The target is a DNA-binding helix-turn-helix protein from Erysipelotrichales.

Target sequence: MATKKDFIDIIASKMEMMNITQTELAKKVGVSRRSMSSYMCKISEPSLETLARICKVCELDFNYIFGIIANEECISDLFLKQDEMQLVKLYRELDDVQKNKFIEVAESLNSVLKK

Starting antibody Fv, numbered sequentially along each chain: VH: EVQLVQSGAEVKKPGASVKVSCKASGYTFTRYYIYWVRQAPGQGLEWIGEILAQDNDINFNEKFKSRATLTVDTSTSTAYLELSSLRSEDTAVYYCARFGASDYWGQGTLVTVSS VL: DIQMTQSPSSLSASVGDRVTITCKASQNIYSRLAWFQQKPGKAPKGLIYSASKLASGVPSRFSGSGSGTDFTLTISSLQPEDFATYYCQQQLDAPLTFGQGTKVEIK

Predicted starting complex, target first:
Amino acid sequence: MATKKDFIDIIASKMEMMNITQTELAKKVGVSRRSMSSYMCKISEPSLETLARICKVCELDFNYIFGIIANEECISDLFLKQDEMQLVKLYRELDDVQKNKFIEVAESLNSVLKK
Amino acid sequence: EVQLVQSGAEVKKPGASVKVSCKASGYTFTRYYIYWVRQAPGQGLEWIGEILAQDNDINFNEKFKSRATLTVDTSTSTAYLELSSLRSEDTAVYYCARFGASDYWGQGTLVTVSS
Amino acid sequence: DIQMTQSPSSLSASVGDRVTITCKASQNIYSRLAWFQQKPGKAPKGLIYSASKLASGVPSRFSGSGSGTDFTLTISSLQPEDFATYYCQQQLDAPLTFGQGTKVEIK
Repeated sequence: MATKKDFIDIIASKMEMMNITQTELAKKVGVSRRSMSSYMCKISEPSLETLARICKVCELDFNYIFGIIANEECISDLFLKQDEMQLVKLYRELDDVQKNKFIEVAESLNSVLKK
Repeated sequence: EVQLVQSGAEVKKPGASVKVSCKASGYTFTRYYIYWVRQAPGQGLEWIGEILAQDNDINFNEKFKSRATLTVDTSTSTAYLELSSLRSEDTAVYYCARFGASDYWGQGTLVTVSS
Repeated sequence: DIQMTQSPSSLSASVGDRVTITCKASQNIYSRLAWFQQKPGKAPKGLIYSASKLASGVPSRFSGSGSGTDFTLTISSLQPEDFATYYCQQQLDAPLTFGQGTKVEIK
């Protein structure tokens, strides 16, 4: 279950993967090393502007991180898995008429597959 | 559980050096600053310096910078404070602490400097 | 360096009293302030972080308030185990300086 504090753990994991230290991140984001430490230790929270910069440096989706911070029960369930996002990308390539047809076909296909 | 366990009491002569250890457990050692504080008998708390094990980021109180050395050994999750050119006024209890929302402190190490 | 000035240096109080300790920073430290309790022969114990947030396991009779340069620790109803020395610490910039301490004694 994702919680408000989990976004810091996600950032920390991504920093490990990218081999970025707290000091390097602080410099790239434009905050003091003490401020960065305070965020990473969950003592204080970065501003939205600072968070956006952190996400940019760490190659993280700001909208995903923001959903975790907001702790919106209805909104937090909107995060799509990778295969689900692929389906959404195909859908978004269509115009409105084609989208309607796509949904009709998908509903029919689901009926067949559920059997 | 977070624990910081310090080395035992030391008696030193003026001009000598002392090295105090602080073994950490119960958390990701590299993620948090360890800072050092001392307290002379009957006196308040004095911040000495800090180290972040992930990148060896070190900040000192300028008072101690010429005589103090902070190091870490990540393989043993141990932080060290070395203080050289000891004087009688360096007699104090030396504490390590992990910076965070719940600061955790070592039990303290009494260093006595006397002829 | 950021100077931290506590007031009073000491106070005498009875069990059940409301106790207020103040801490003043020489410059704006926002909410980057912690409060610690220390009993004789023991390491300090964290009470409050970020000026007003209660550390884990700390009784709710402890509260912190303030921002900027003026901060207050309040003990709403003093208990026998609260007789100790209290320190504030700014956590904005190194060196992370402490106030000189406030000793709370039994009247």

All structures and changes in binding here are computed, not measured.

## Step 1: Heavy-chain 33 and 99

Does the variant with heavy-chain Y33->R and F99->L hold the target more tightly? Seemingly not; its predicted grip loosens. Aromatic rings in CDR-H1 and CDR-H3 give way to a positive charge and a smaller hydrophobe. Neither this variant nor the starting design docks reliably, so contacts cannot explain the loss.

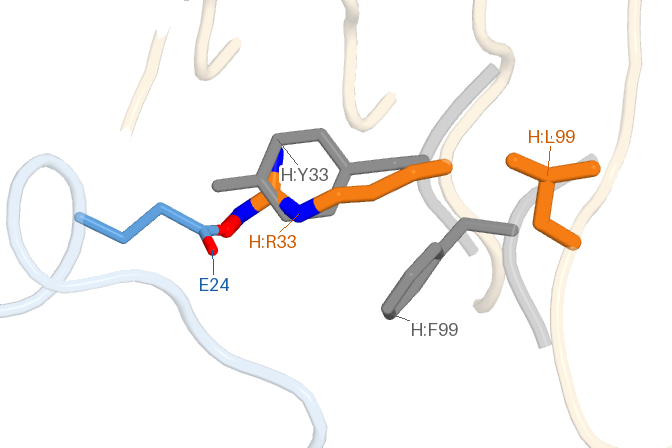
Heavy-chain Y33->R and F99->L near target E24, with the old binder overlaid on the new pose, old side chains gray, new ones orange and target residues blue. Dashes in these pictures mark polar contacts in a single prediction; the description keeps to bonds found in a majority of the models.

## Step 2: Heavy-chain 32

Is the heavy-chain Y32->K variant a stronger binder? No, it is predicted to be weaker. A flexible, charged side chain replaces a CDR-H1 ring. The ring may offer useful surface, but the docking remains too uncertain to tell.

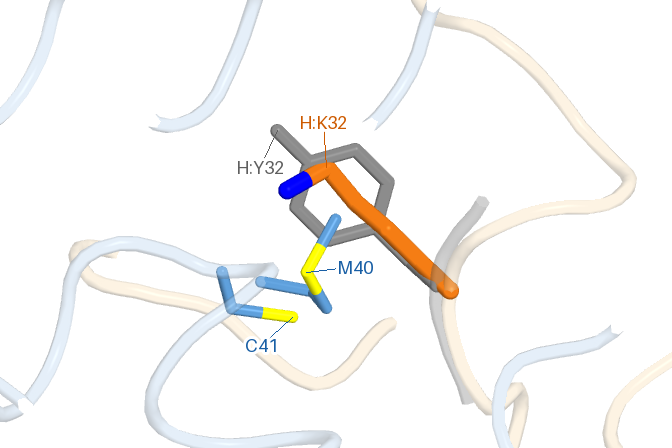
Heavy-chain Y32->K with target M40 and C41.

## Step 3: Heavy-chain 52, light-chain 91

With heavy-chain L52->I and light-chain Q91->L, does the antibody bind more tightly than the incumbent? No, less tightly, by prediction. One replacement moves a side-chain branch in CDR-H2, and the other removes a polar amide from CDR-L3. No dependable contacts show which matters.

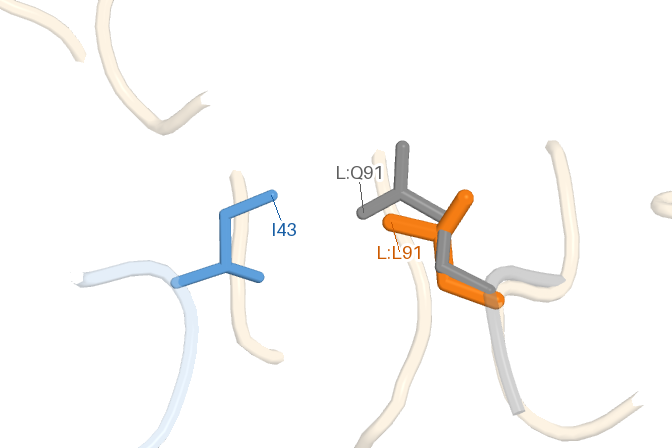
Light-chain Q91->L near target I43, with the old binder overlaid on the new pose.

## Step 4: Heavy-chain 33, light-chain 53

Do heavy-chain Y33->R and light-chain K53->P hurt or help? They hurt predicted binding, and the pose stays unresolved. Both variants with heavy-chain R33 have now lost ground, though the companion replacement, here a rigid proline in CDR-L2, could be responsible each time.

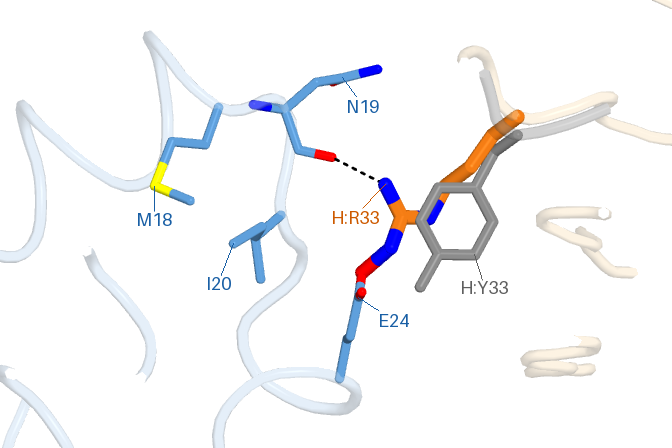
Heavy-chain Y33->R near target M18, N19, I20 and E24, with the old binder overlaid on the new pose.

## Step 5: Heavy-chain 99

Is heavy-chain F99->W an upgrade? No, in the model it is a sideways move, and the incumbent stays. The larger ring seems tolerated in CDR-H3, but it does not settle the antibody on a site.

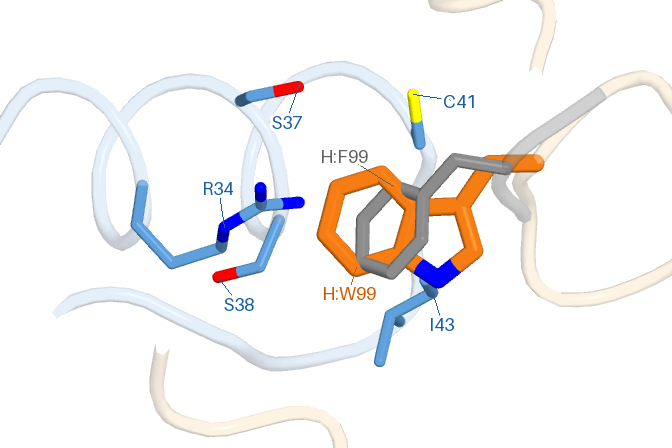
Heavy-chain F99->W with target R34, S37, S38, C41 and I43.

## Step 6: Heavy-chain 55

Does heavy-chain D55->N tighten the antibody's hold? Apparently not; the computed hold slackens. Asparagine keeps aspartate's size but loses its charge and turns one hydrogen-bond acceptor into a donor. This suggests the carboxylate is useful in CDR-H2, although no partner can yet be assigned.

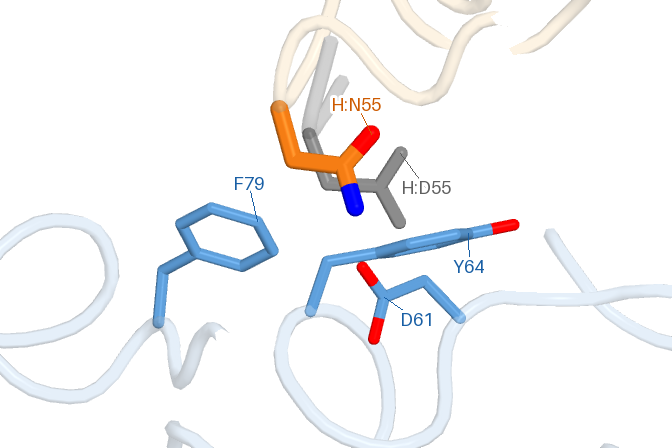
Heavy-chain D55->N near target D61, Y64 and F79, with the old binder overlaid on the new pose.

## Step 7: Heavy-chain 52 and 55

Do heavy-chain L52->Q and D55->Y make a stronger binder? No, a weaker one is expected. CDR-H2 loses a hydrophobe and, again, its carboxylate at 55. With the docking still uncertain, the cause is open.

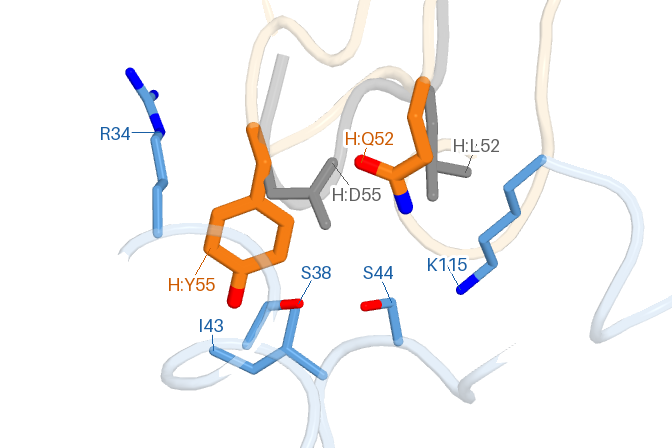
Heavy-chain L52->Q and D55->Y with target R34, S38, I43, S44 and K115, the old binder overlaid on the new pose.

## Step 8: Heavy-chain 28 and 54

Does the variant with heavy-chain T28->K and Q54->E bind more tightly than the incumbent? Yes, the model has it binding more tightly, and both replacements carry forward. A credible pose now emerges. In CDR-H1, K28 forms a salt bridge with target E16, which a short, neutral threonine cannot do. In CDR-H2, E54 rests against target T21 and hydrogen-bonds to the backbone of Q22, at the start of a helix, where exposed backbone NH groups generally welcome a carboxylate. Either or both could account for the gain.

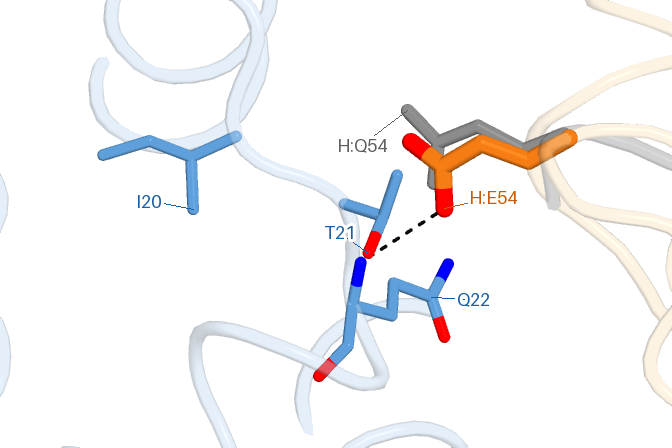
Heavy-chain Q54->E with target I20, T21 and Q22.

## Step 9: Light-chain 32 and 96

Do light-chain R32->Y and L96->I help or hurt? The prediction is that they hurt. In the incumbent, R32 of CDR-L1 hydrogen-bonds to target S35, and L96 of CDR-L3 lies against target R34. The variant loses its defined pose. The stiff ring or the shifted branch may fit this helix poorly, but their effects cannot be separated.

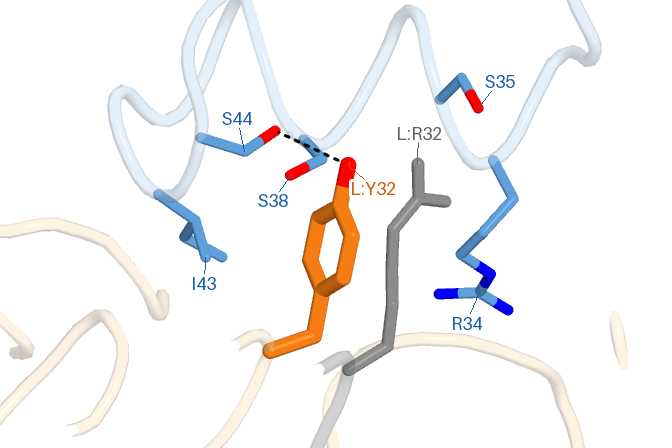
Light-chain R32->Y with target R34, S35, S38, I43 and S44.

## Step 10: Heavy-chain 32, light-chain 92

Are heavy-chain Y32->R and light-chain L92->N an upgrade? No, they are a large predicted downgrade. Y32 sits against target C41, whereas L92 only grazes target R34, and the variant no longer docks convincingly. Since lysine alone at heavy-chain 32 also scores worse, a plausible reading is that C41 suits a ring better than a positive charge. The light-chain replacement may contribute too.

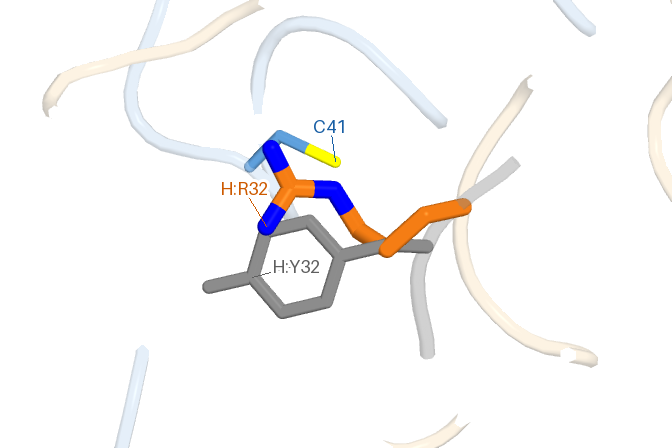
Heavy-chain Y32->R with target C41.

## Step 11: Light-chain 94

Does the light-chain A94->D variant hold on more tightly? Seemingly yes, as computed, and it becomes the incumbent. Alanine at this CDR-L3 position makes no lasting contact, while aspartate forms a salt bridge with target R34. Heavy-chain D57 also settles against target T23. This replacement comes alone, so it earns the credit, probably by giving the arginine an opposite charge.

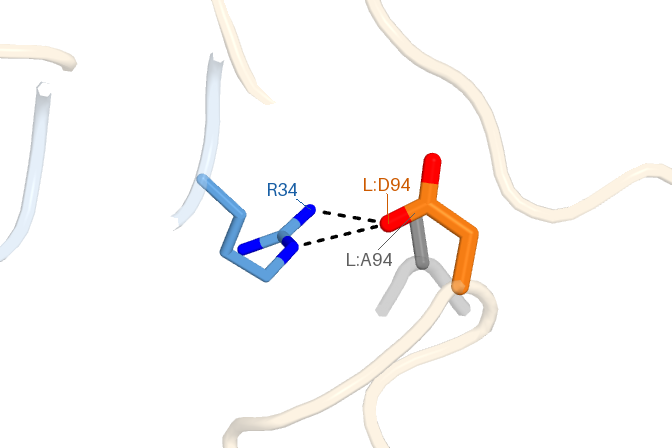
Light-chain A94->D with target R34.

## Step 12: Heavy-chain 55

Is the heavy-chain D55->M variant a stronger binder? No, it is modelled as far weaker. D55 nestles against target T21 and hydrogen-bonds to both T21 and T23. Methionine is longer and nonpolar, and with it the pose becomes unreliable. Together with the earlier asparagine and tyrosine results, this suggests the two threonines call for a compact, charged acceptor.

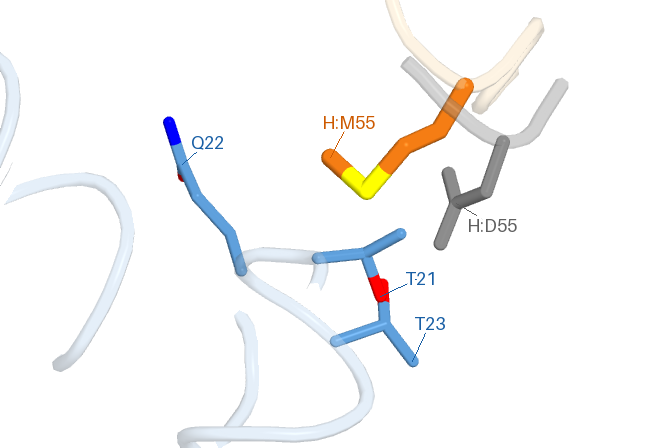
Heavy-chain D55->M with target T21, Q22 and T23.

## Step 13: Heavy-chain 99, light-chain 32

With heavy-chain F99->Y and light-chain R32->M, is binding tighter than the incumbent's? Yes, it is predicted to be tighter, and both are kept. F99 just brushes target C41, but Y99 lies across S37, C41 and I43 and hydrogen-bonds to S38, presumably through the hydroxyl that phenylalanine, leucine and tryptophan lack. Light-chain M32 gives up arginine's hydrogen bond to target S35 and leans on S44.

Elsewhere, heavy-chain Y33 meets target R33 and heavy-chain A101 meets target I43, while light-chain S50 loses its hydrogen bond to the I43 backbone. The broader packing probably outweighs the lost bonds, though neither replacement is isolated.

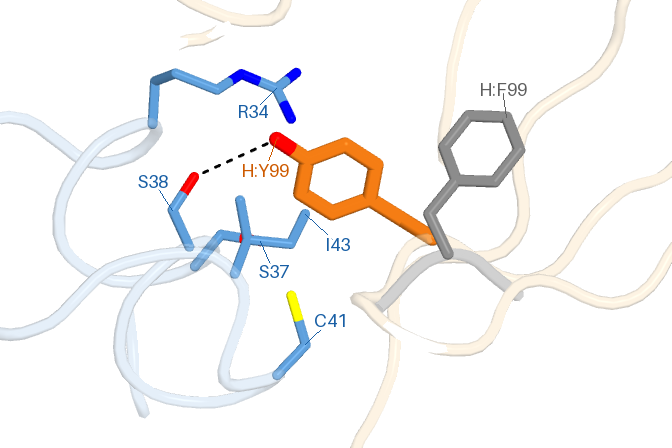
Heavy-chain F99->Y with target R34, S37, S38, C41 and I43.

## Step 14: Heavy-chain 54 and 100

Do heavy-chain E54->Q and G100->F hurt or help? They hurt predicted binding badly. Q54 loses glutamate's contact with target T21 and its bond to the Q22 backbone, and only skims Q22. G100 lightly touches target C41 and I43, and F100, for all its bulk, merely grazes I43. Heavy-chain Y99 loses its bond to target S38, and heavy-chain D57 trades packing for a hydrogen bond at target T23. The missing charge, a distorted CDR-H3 or both may be to blame.

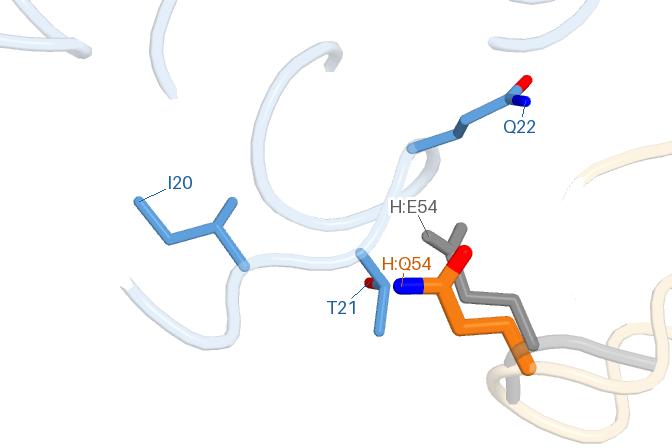
Heavy-chain E54->Q with target I20, T21 and Q22.

## Step 15: Heavy-chain 102, light-chain 92

Are heavy-chain S102->P and light-chain L92->S an upgrade over the incumbent? Yes, a computed upgrade, and both are retained. Their own contacts do not explain it: position 102 has no steady partner before or after, and position 92 stays at the fringe of target R34. Light-chain S50 does regain its bond to the target I43 backbone. Proline might stiffen CDR-H3 usefully, but that is conjecture.

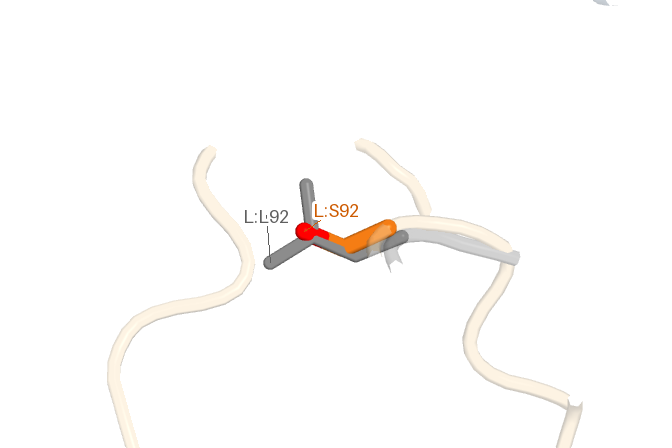
Light-chain L92->S, with no target residue near enough to draw.

## What the target wants

The best design comes from step 15 and carries heavy-chain T28->K, Q54->E, F99->Y and S102->P with light-chain R32->M, L92->S and A94->D. It is predicted to bind far better than the start, with moderate confidence in the interface.

Final sequence: VH: EVQLVQSGAEVKKPGASVKVSCKASGYKFTRYYIYWVRQAPGQGLEWIGEILAEDNDINFNEKFKSRATLTVDTSTSTAYLELSSLRSEDTAVYYCARYGAPDYWGQGTLVTVSS VL: DIQMTQSPSSLSASVGDRVTITCKASQNIYSMLAWFQQKPGKAPKGLIYSASKLASGVPSRFSGSGSGTDFTLTISSLQPEDFATYYCQQQSDDPLTFGQGTKVEIK

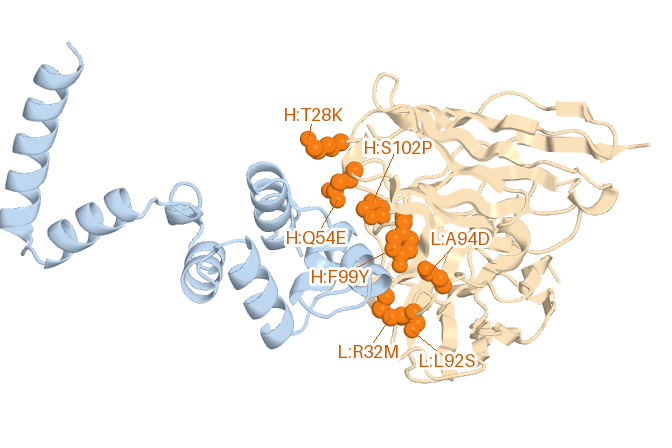
The final complex, with the target pale blue, the binder pale orange and side chains that differ from the start as orange spheres.

The predictions favor matched charges. Target R33 and R34 both pair with heavy-chain E50 and light-chain D94, and R33 also with heavy-chain D57. Target E16 and D9 pair with heavy-chain K28 and R31 respectively, although R31 also lies near the like-charged target K42.

At target T21, Q22 and T23, they favor carboxylates at heavy-chain 54 and 55, with the clearest evidence for D55. Over the patch formed by target S37, S38, C41 and I43, they favor tyrosines at heavy-chain 32 and 99, with A101 bonding backbone to backbone with C41. Heavy-chain Y33 covers target R33 and S37, and light-chain L96 and M32 supply nonpolar contacts to target R34 and S44.

The predictions argue against removing the aspartate at heavy-chain 55 or putting a positive charge at heavy-chain 32. More tentatively, since these are tested only in pairs, they disfavor arginine at heavy-chain 33, a neutral residue at heavy-chain 54 and a bulky one at heavy-chain 100.